Researcher: The starting design is an antibody Fv against a KTSC domain-containing protein from Enterococcus.

Target: MDMIPVSSSNMVAAGYDSSSQELTVQFQNGAYTHLGVPQYVYDGLMSSPSKGSYYHQNIKRYPYRHGY

Starting design: VH: QVQLQQSGPRLVRPSQTLSLTCAISGDSVTTSRVAWSWIRQSPSRGLEWLGRTGYMNPWLNDYAVSVKSRITVNPDTSRNQFTLQLNSVTPEDTALYYCARSIWLSNTVFLDYWGQGTLVTVSS VL: QSALTQPASVSGSPGQSITISCTGTSSDIGMFNDFTWYQQHPDKAPKVLLYYVNKRASGVSSRFSGSKSGNTASLTISGLQAEDQADYHCSSDNGRRGYVFGGGTKLTVL

Modelled complex:
Amino acid sequence: MDMIPVSSSNMVAAGYDSSSQELTVQFQNGAYTHLGVPQYVYDGLMSSPSKGSYYHQNIKRYPYRHGY
Amino acid sequence: QVQLQQSGPRLVRPSQTLSLTCAISGDSVTTSRVAWSWIRQSPSRGLEWLGRTGYMNPWLNDYAVSVKSRITVNPDTSRNQFTLQLNSVTPEDTALYYCARSIWLSNTVFLDYWGQGTLVTVSS
Amino acid sequence: QSALTQPASVSGSPGQSITISCTGTSSDIGMFNDFTWYQQHPDKAPKVLLYYVNKRASGVSSRFSGSKSGNTASLTISGLQAEDQADYHCSSDNGRRGYVFGGGTKLTVL
């Protein structure tokens, strides 16, 4: 999974694996890998002007593991 | 009504593997959007979440950093149960062990059904 | 050590309101505002009271309420009753440590 740096106060990078539908978000103090995430949700995150807000509204609902 | 019934030995010697089983009734170990967790409680450390497994297609395995090198949580779909294996135990692993269901609801995860608890002592 | 700090004990009289605090570091909690509170009577497993800061679990009295300000969550119990005497645990999610609990608070009803 390629981690793409982002400009955000708390989010450092994000990456998506379309074959597994795993979305990993790296924050300054830890990472989460969300499961079953459709491609368009990742695309929305990367195009969003406020990545923290987008994450809370659209991604946090997906079950996750801690880390990568 | 979901119920979780724990079983396993109460005494384990240092350096051995602690193994516990949690049988599920009223739900399935393969239910979507839930996971099956192990937690322990001791006077010195309070409650500690250890890890979980869940059928998220594929199986989720998620372990606390403090035990990640020693823990395995395994589902058993044929018996509708899940197990804890904690390797290389020391007396610091002495605790009351709980299994519980983790549920994702309203953008959060919490433990809504708990087993009865099993006090495990690690001692020579 | 503990990512969530709770007072060790609190007390109150029947009919009063009490508040239990749960404070985390900003770096561990700022992106996830999903504090959960559990009640634990002696020799019993914990039972969820509130999730997502202030949402009551099924069957939980409206006397239990929650709030958050910054990195501090608060559980308020109004109209204190004898059966409220228990240990109370907060929890939240931590991307580095996993699902974490506070040290617990023993509530005594006088």

How does it sit?

Modeller: The structures and outcomes here are computed, so they are plausible predictions that no measurement has confirmed. With each chain numbered sequentially, VH lies against target Leu35 and the stretch from Lys60 to His66. VL uses CDR-L1 and CDR-L3 to reach a largely aromatic surface that includes target Phe27, Tyr32, Tyr55, Tyr64 and His66.

Researcher: What does the first step, VL G98A, do?

Modeller: Gly98, in CDR-L3, only grazes target His66. With alanine, predicted binding is much weaker. No reliable pose emerges, so the reason is uncertain: the loop may need glycine's backbone freedom, or lack room for a side chain.

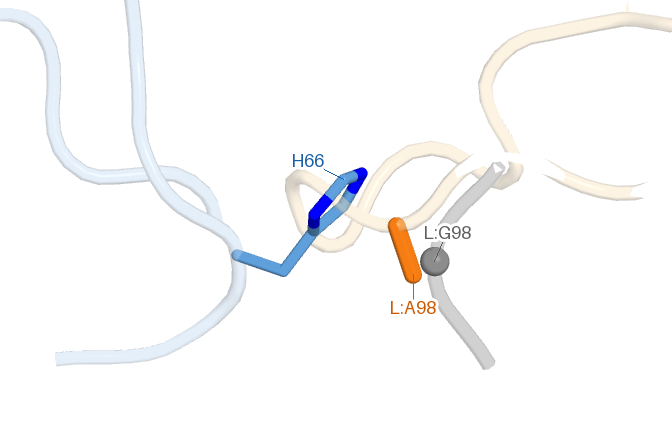
VL G98A overlaid on the earlier pose near target His66, with the old residue gray, the new one orange and the target blue. Throughout, dashed lines are the polar contacts of just the one model drawn; the text goes by what most predictions agree on, which may be fewer bonds.

Researcher: What about VL D34E/G98T?

Modeller: Asp34, in CDR-L1, brushes target Lys60, as VL Gly98 does target His66. The pair scores far below the starting design. The complex cannot be placed with confidence. Losing glycine could be enough to explain that, so the longer acid cannot be judged separately.

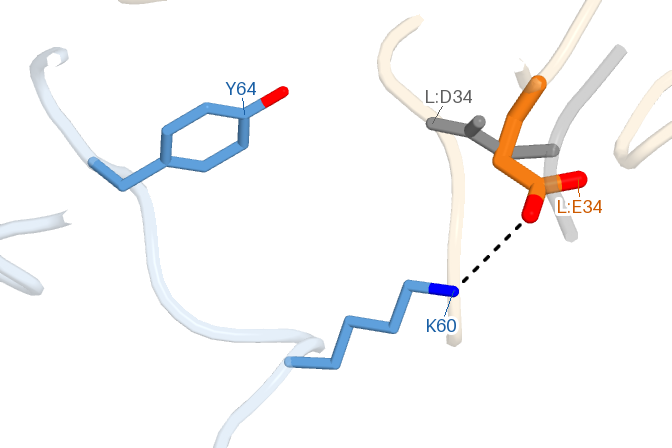
VL D34E with target Lys60 and Tyr64.

Researcher: And VL F32R?

Modeller: This CDR-L1 phenylalanine rests against target Tyr32, Tyr55 and Lys60. Arginine is predicted to weaken binding sharply. There is no dependable structure to inspect, but a positive charge probably fits poorly beside a lysine, in a site that held an aromatic ring.

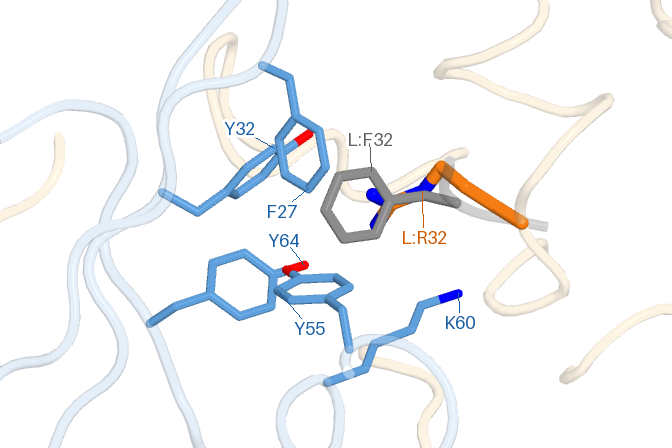
VL F32R overlaid on the earlier pose, with target Phe27, Tyr32, Tyr55, Lys60 and Tyr64.

Researcher: How does VL G98N fare?

Modeller: It replaces the same glycine at the edge of target His66, and is computed to be highly unfavorable. Again the pose is unresolved. Asparagine can often adopt turn shapes typical of glycine, so the result suggests a strict need for glycine's small size or flexibility.

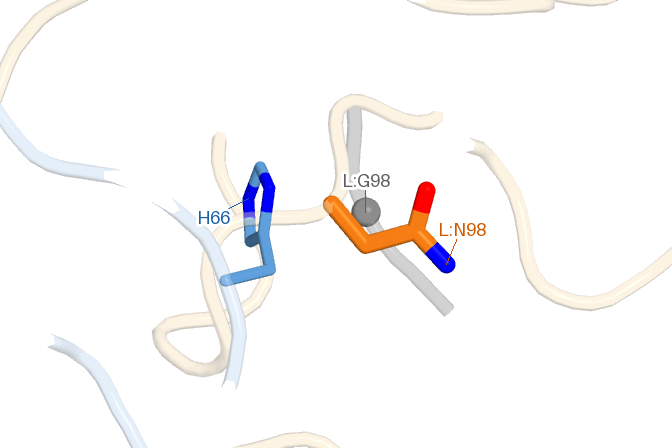
VL G98N overlaid on the earlier pose near target His66.

Researcher: What happens with VL G95L?

Modeller: Gly95, also in CDR-L3, hydrogen-bonds through its backbone to target Tyr32. Predicted binding is much stronger with leucine, and this becomes the current lead. In place of that bond, Leu95 lies across target Phe27, Asn29, Gly30, Ala31 and Tyr32, probably burying surface that glycine leaves open. VL Asp93 gains a hydrogen bond and packing with target Tyr32, and the VL Asn94 backbone bonds to target His66, although VL Met31 leaves target Asn10.

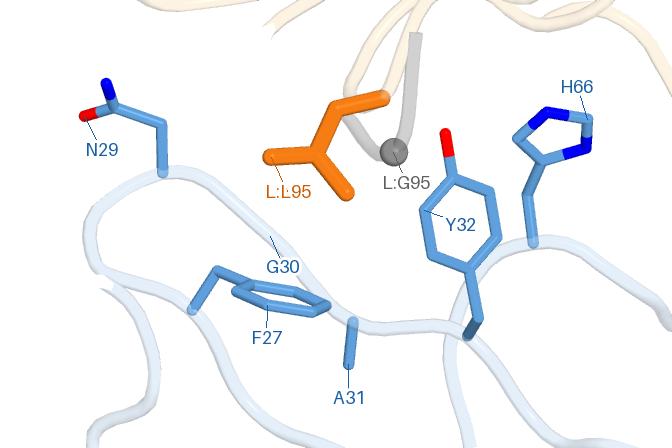
VL G95L with target Phe27, Asn29, Gly30, Ala31, Tyr32 and His66.

Researcher: From there, what does VL D93H do?

Modeller: Asp93, in CDR-L3, nestles against target Tyr32, Tyr64 and His66, hydrogen-bonding to each. Histidine scores far below the current lead and yields no trustworthy pose. A compact carboxylate likely suits these clustered hydrogen-bond donors better than a bulkier ring does.

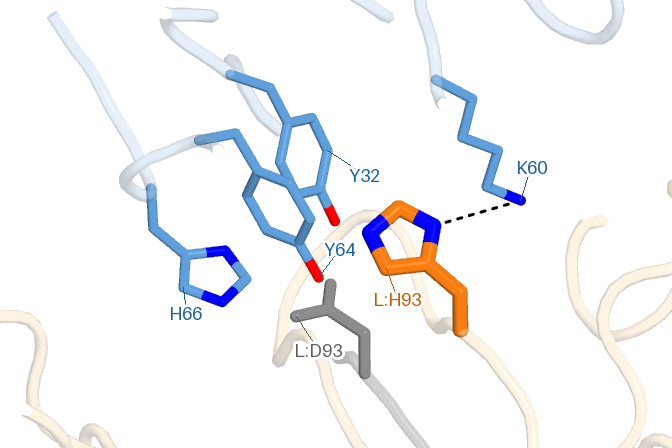
VL D93H with target Tyr32, Lys60, Tyr64 and His66.

Researcher: What about VH L60Y?

Modeller: Leu60, in CDR-H2, touches target Leu35 and Arg65. The replacement is predicted to strengthen binding and is carried forward. Tyr60 keeps only the contact with target Leu35. Its broad ring may cover that leucine better, though the contacts alone do not explain the gain.

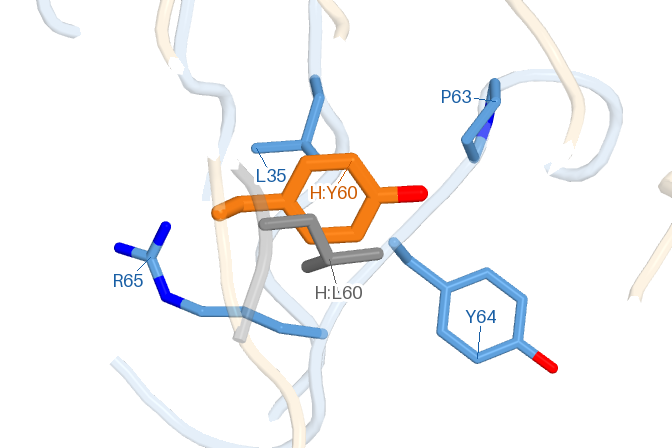
VH L60Y with target Leu35, Pro63, Tyr64 and Arg65.

Researcher: And VH W104E?

Modeller: In the current lead, this CDR-H3 tryptophan leans on target Pro63 and Tyr64. Glutamate is computed to be very unfavorable. It retains only Pro63, while VH Val109 picks up target Tyr64. VH Asn107 loses its hydrogen bond to the target His56 backbone, and VL Phe32 parts from target Tyr32 and Tyr55. The large ring probably supplies nonpolar cover that also steadies neighboring loops.

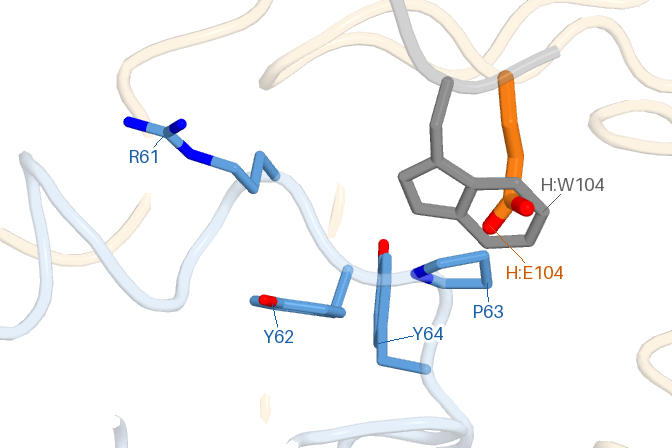
VH W104E with target Arg61, Tyr62, Pro63 and Tyr64.

Researcher: What comes of turning acids into amides with VL D28N/D93N?

Modeller: Asp28, in CDR-L1, skims target Asn29, while VL Asp93 bonds to target Tyr32, Tyr64 and His66. Predicted binding is far weaker. VL Asn28 stays peripheral, but VL Asn93 keeps only its bond to target Tyr64. The bonds from VL Asn94 to target His66 and from VH Asn107 to target His56 also disappear. The lost charge at VL 93 is the likelier cause, though this step does not isolate it.

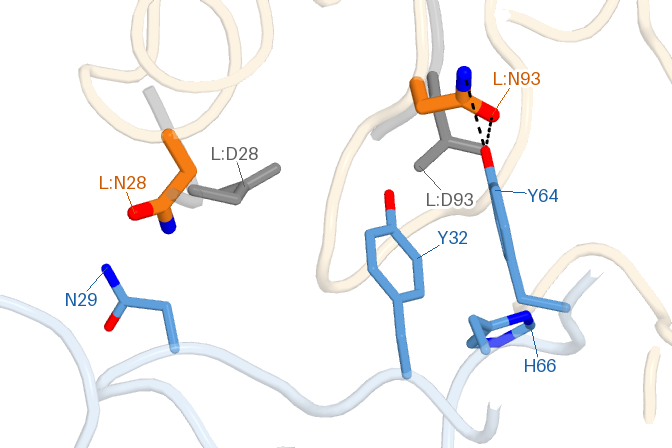
VL D28N/D93N with target Asn29, Tyr32, Tyr64 and His66.

Researcher: How does VH R52K compare?

Modeller: Arg52, in CDR-H2, donates a hydrogen bond to the backbone of target Tyr64. Lysine scores about level with it, and the current lead keeps arginine. Lysine makes the same bond, so either long, positive donor seems to serve.

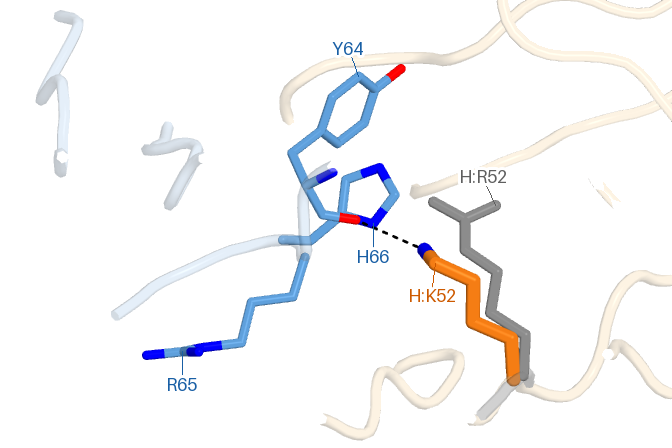
VH R52K with target Tyr64, Arg65 and His66.

Researcher: What about VL N94D?

Modeller: Asn94, in CDR-L3, reaches target His66 through a backbone hydrogen bond. Predicted binding is essentially unchanged, so asparagine stays. Aspartate preserves the bond, presumably because the side chain takes no direct part. VH Asn107 gains contact with target Arg61 and VL Met31 with target Asn10, while VL Phe32 loses target Tyr32.

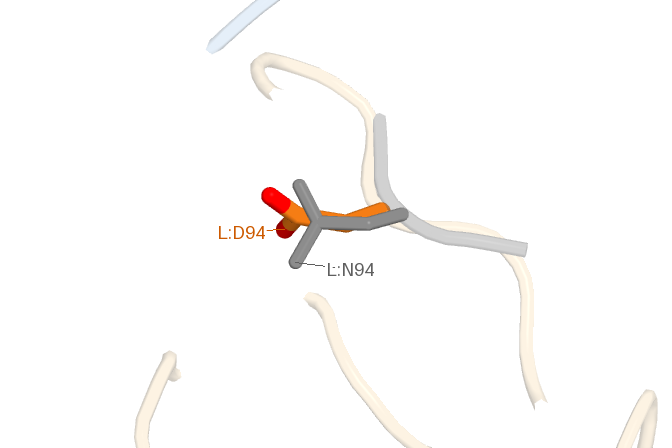
VL N94D, with no target residue near enough to be drawn.

Researcher: And VL M31D/N94T?

Modeller: Met31, in CDR-L1, has no consistent target contact in the current lead, and VL Asn94 has that backbone bond. The pair is predicted to weaken binding. VL Asp31 finds no steady partner, and VL Thr94 keeps the bond. However, VL Phe32 loses packing with target Tyr32, and VL Asp93 with target Tyr32 and His66. Either the new charge or the branched threonine might shift these loops.

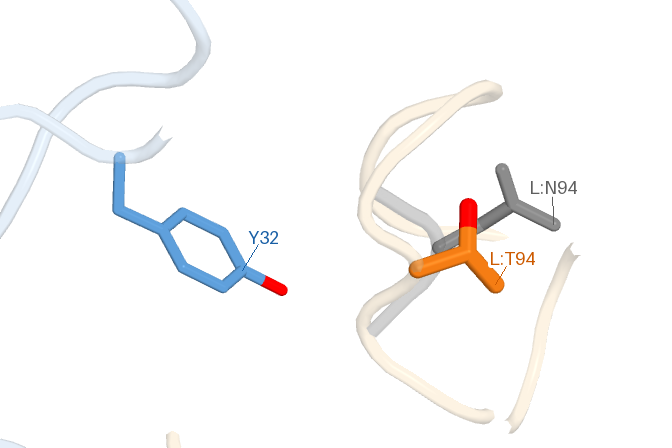
VL N94T with target Tyr32.

Researcher: What does VH N107Q/VL L95I do?

Modeller: Asn107, in CDR-H3, bonds to the target His56 backbone and touches target Lys60. VL Leu95 covers target Phe27 and Asn29 through Tyr32. The step is computed to be roughly neutral and is not kept. Glutamine reproduces asparagine's contacts, isoleucine gives up only target Ala31, and the VL Ser27 backbone gains a bond to target Asn29. Both replacements appear to preserve the relevant chemistry, though opposing effects could cancel.

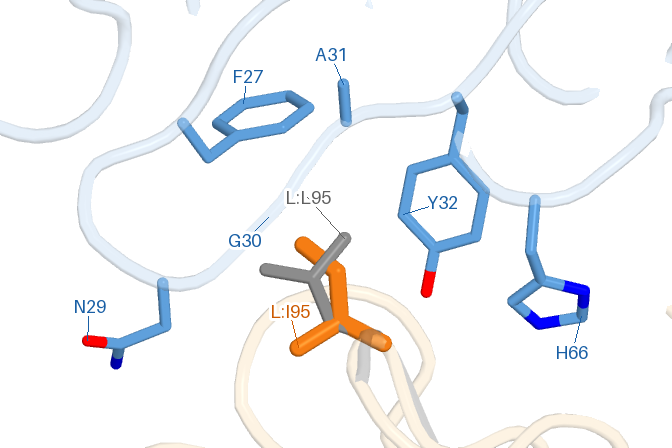
VL L95I with target Phe27, Asn29, Gly30, Ala31, Tyr32 and His66.

Researcher: How about VH W104R/VL D28Y?

Modeller: VH Trp104 lies against target Pro63 and Tyr64, and VL Asp28 hardly reaches target Asn29. This variant scores far below the current lead, with no credible placement on the target. Losing the tryptophan is a plausible cause, given VH W104E, but the new tyrosine may contribute.

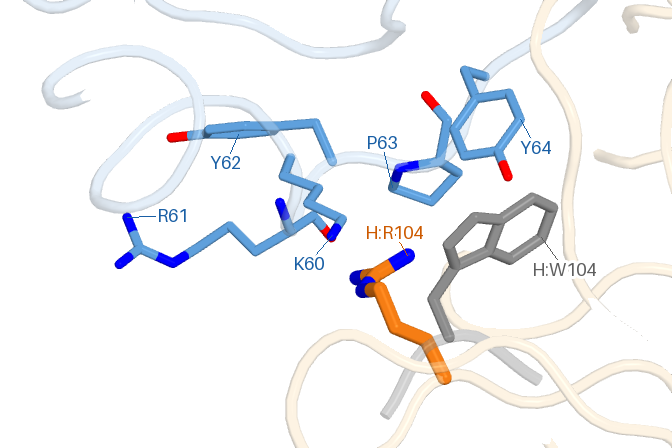
VH W104R overlaid on the earlier pose, with target Lys60 through Tyr64.

Researcher: And VH Y60L/N107S?

Modeller: VH Tyr60 sits on target Leu35, while VH Asn107 meets target Lys60 and the His56 backbone. Predicted binding is much weaker. Leucine again touches target Leu35 and Arg65. Serine keeps target Lys60 but drops the hydrogen bond, perhaps because it is too short. VL Asp34 loses a salt bridge to target Lys60, VH Arg33 comes off target Pro63, and VL Phe32 off target Tyr55. Restoring leucine undoes an earlier gain, so serine cannot take all the blame.

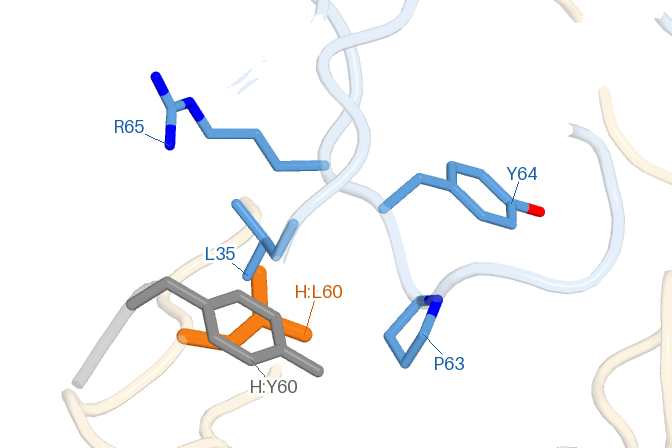
VH Y60L with target Leu35, Pro63, Tyr64 and Arg65.

Researcher: What happens with VH R33F/P58R?

Modeller: Arg33, in CDR-H1, bonds to the target Arg61 backbone and touches target Pro63. Pro58, in CDR-H2, has no lasting contact. The pair scores above the current lead and is adopted. VH Phe33 gives up the bond and rests on target Tyr62 and Pro63, while VH Arg58 reaches target Ser20. VH Asn57 now bonds to target Gln21, and VL Met31 regains target Asn10. Aromatic packing, a CDR-H2 freed from proline's constraint, or both could account for the gain.

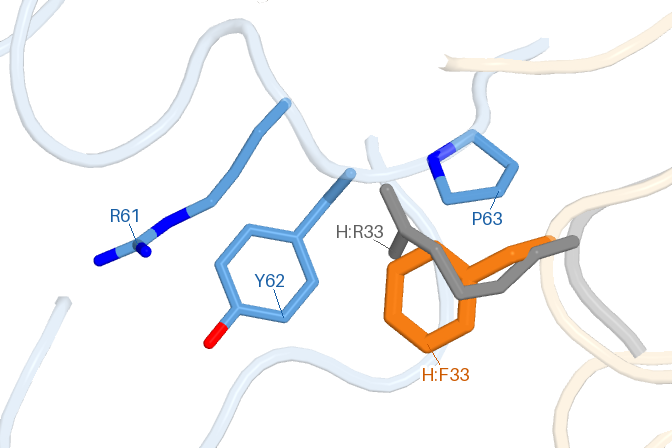
VH R33F with target Arg61, Tyr62 and Pro63.

Researcher: Which design ranks highest overall?

Modeller: The one carrying VH R33F/P58R/L60Y and VL G95L. Its predicted binding is far stronger than the starting design's, and its interface is modelled with confidence.

Final design: VH: QVQLQQSGPRLVRPSQTLSLTCAISGDSVTTSFVAWSWIRQSPSRGLEWLGRTGYMNRWYNDYAVSVKSRITVNPDTSRNQFTLQLNSVTPEDTALYYCARSIWLSNTVFLDYWGQGTLVTVSS VL: QSALTQPASVSGSPGQSITISCTGTSSDIGMFNDFTWYQQHPDKAPKVLLYYVNKRASGVSSRFSGSKSGNTASLTISGLQAEDQADYHCSSDNLRRGYVFGGGTKLTVL

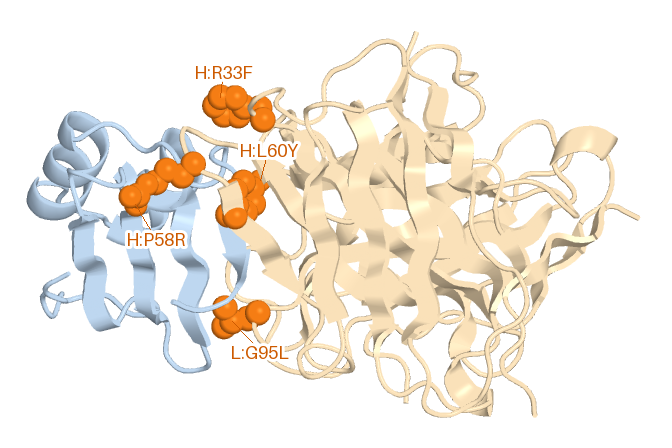
The whole final complex, with the target pale blue, the binder pale orange and side chains that differ from the start as orange spheres.

Researcher: So what does this target want from a binder?

Modeller: The predictions favor nonpolar cover around a precise polar center. That means leucine, or probably isoleucine, at VL 95 over target Phe27 and Tyr32, phenylalanine at VL 32 among the target's tyrosines, tryptophan at VH 104 on target Pro63 and Tyr64, and tyrosine at VH 60 on target Leu35. VH Phe33 and Arg58 are supported only as a pair.

For polar contacts, they favor aspartate at VL 93, facing target Tyr32, Tyr64 and His66, and donors that reach the target's backbone: arginine or lysine at VH 52, and asparagine or probably glutamine at VH 107. They argue against trading the rings at VL 32 or VH 104 for charged side chains, removing the carboxylate at VL 93, or replacing VL Gly98, which appears to matter despite scarcely meeting the target.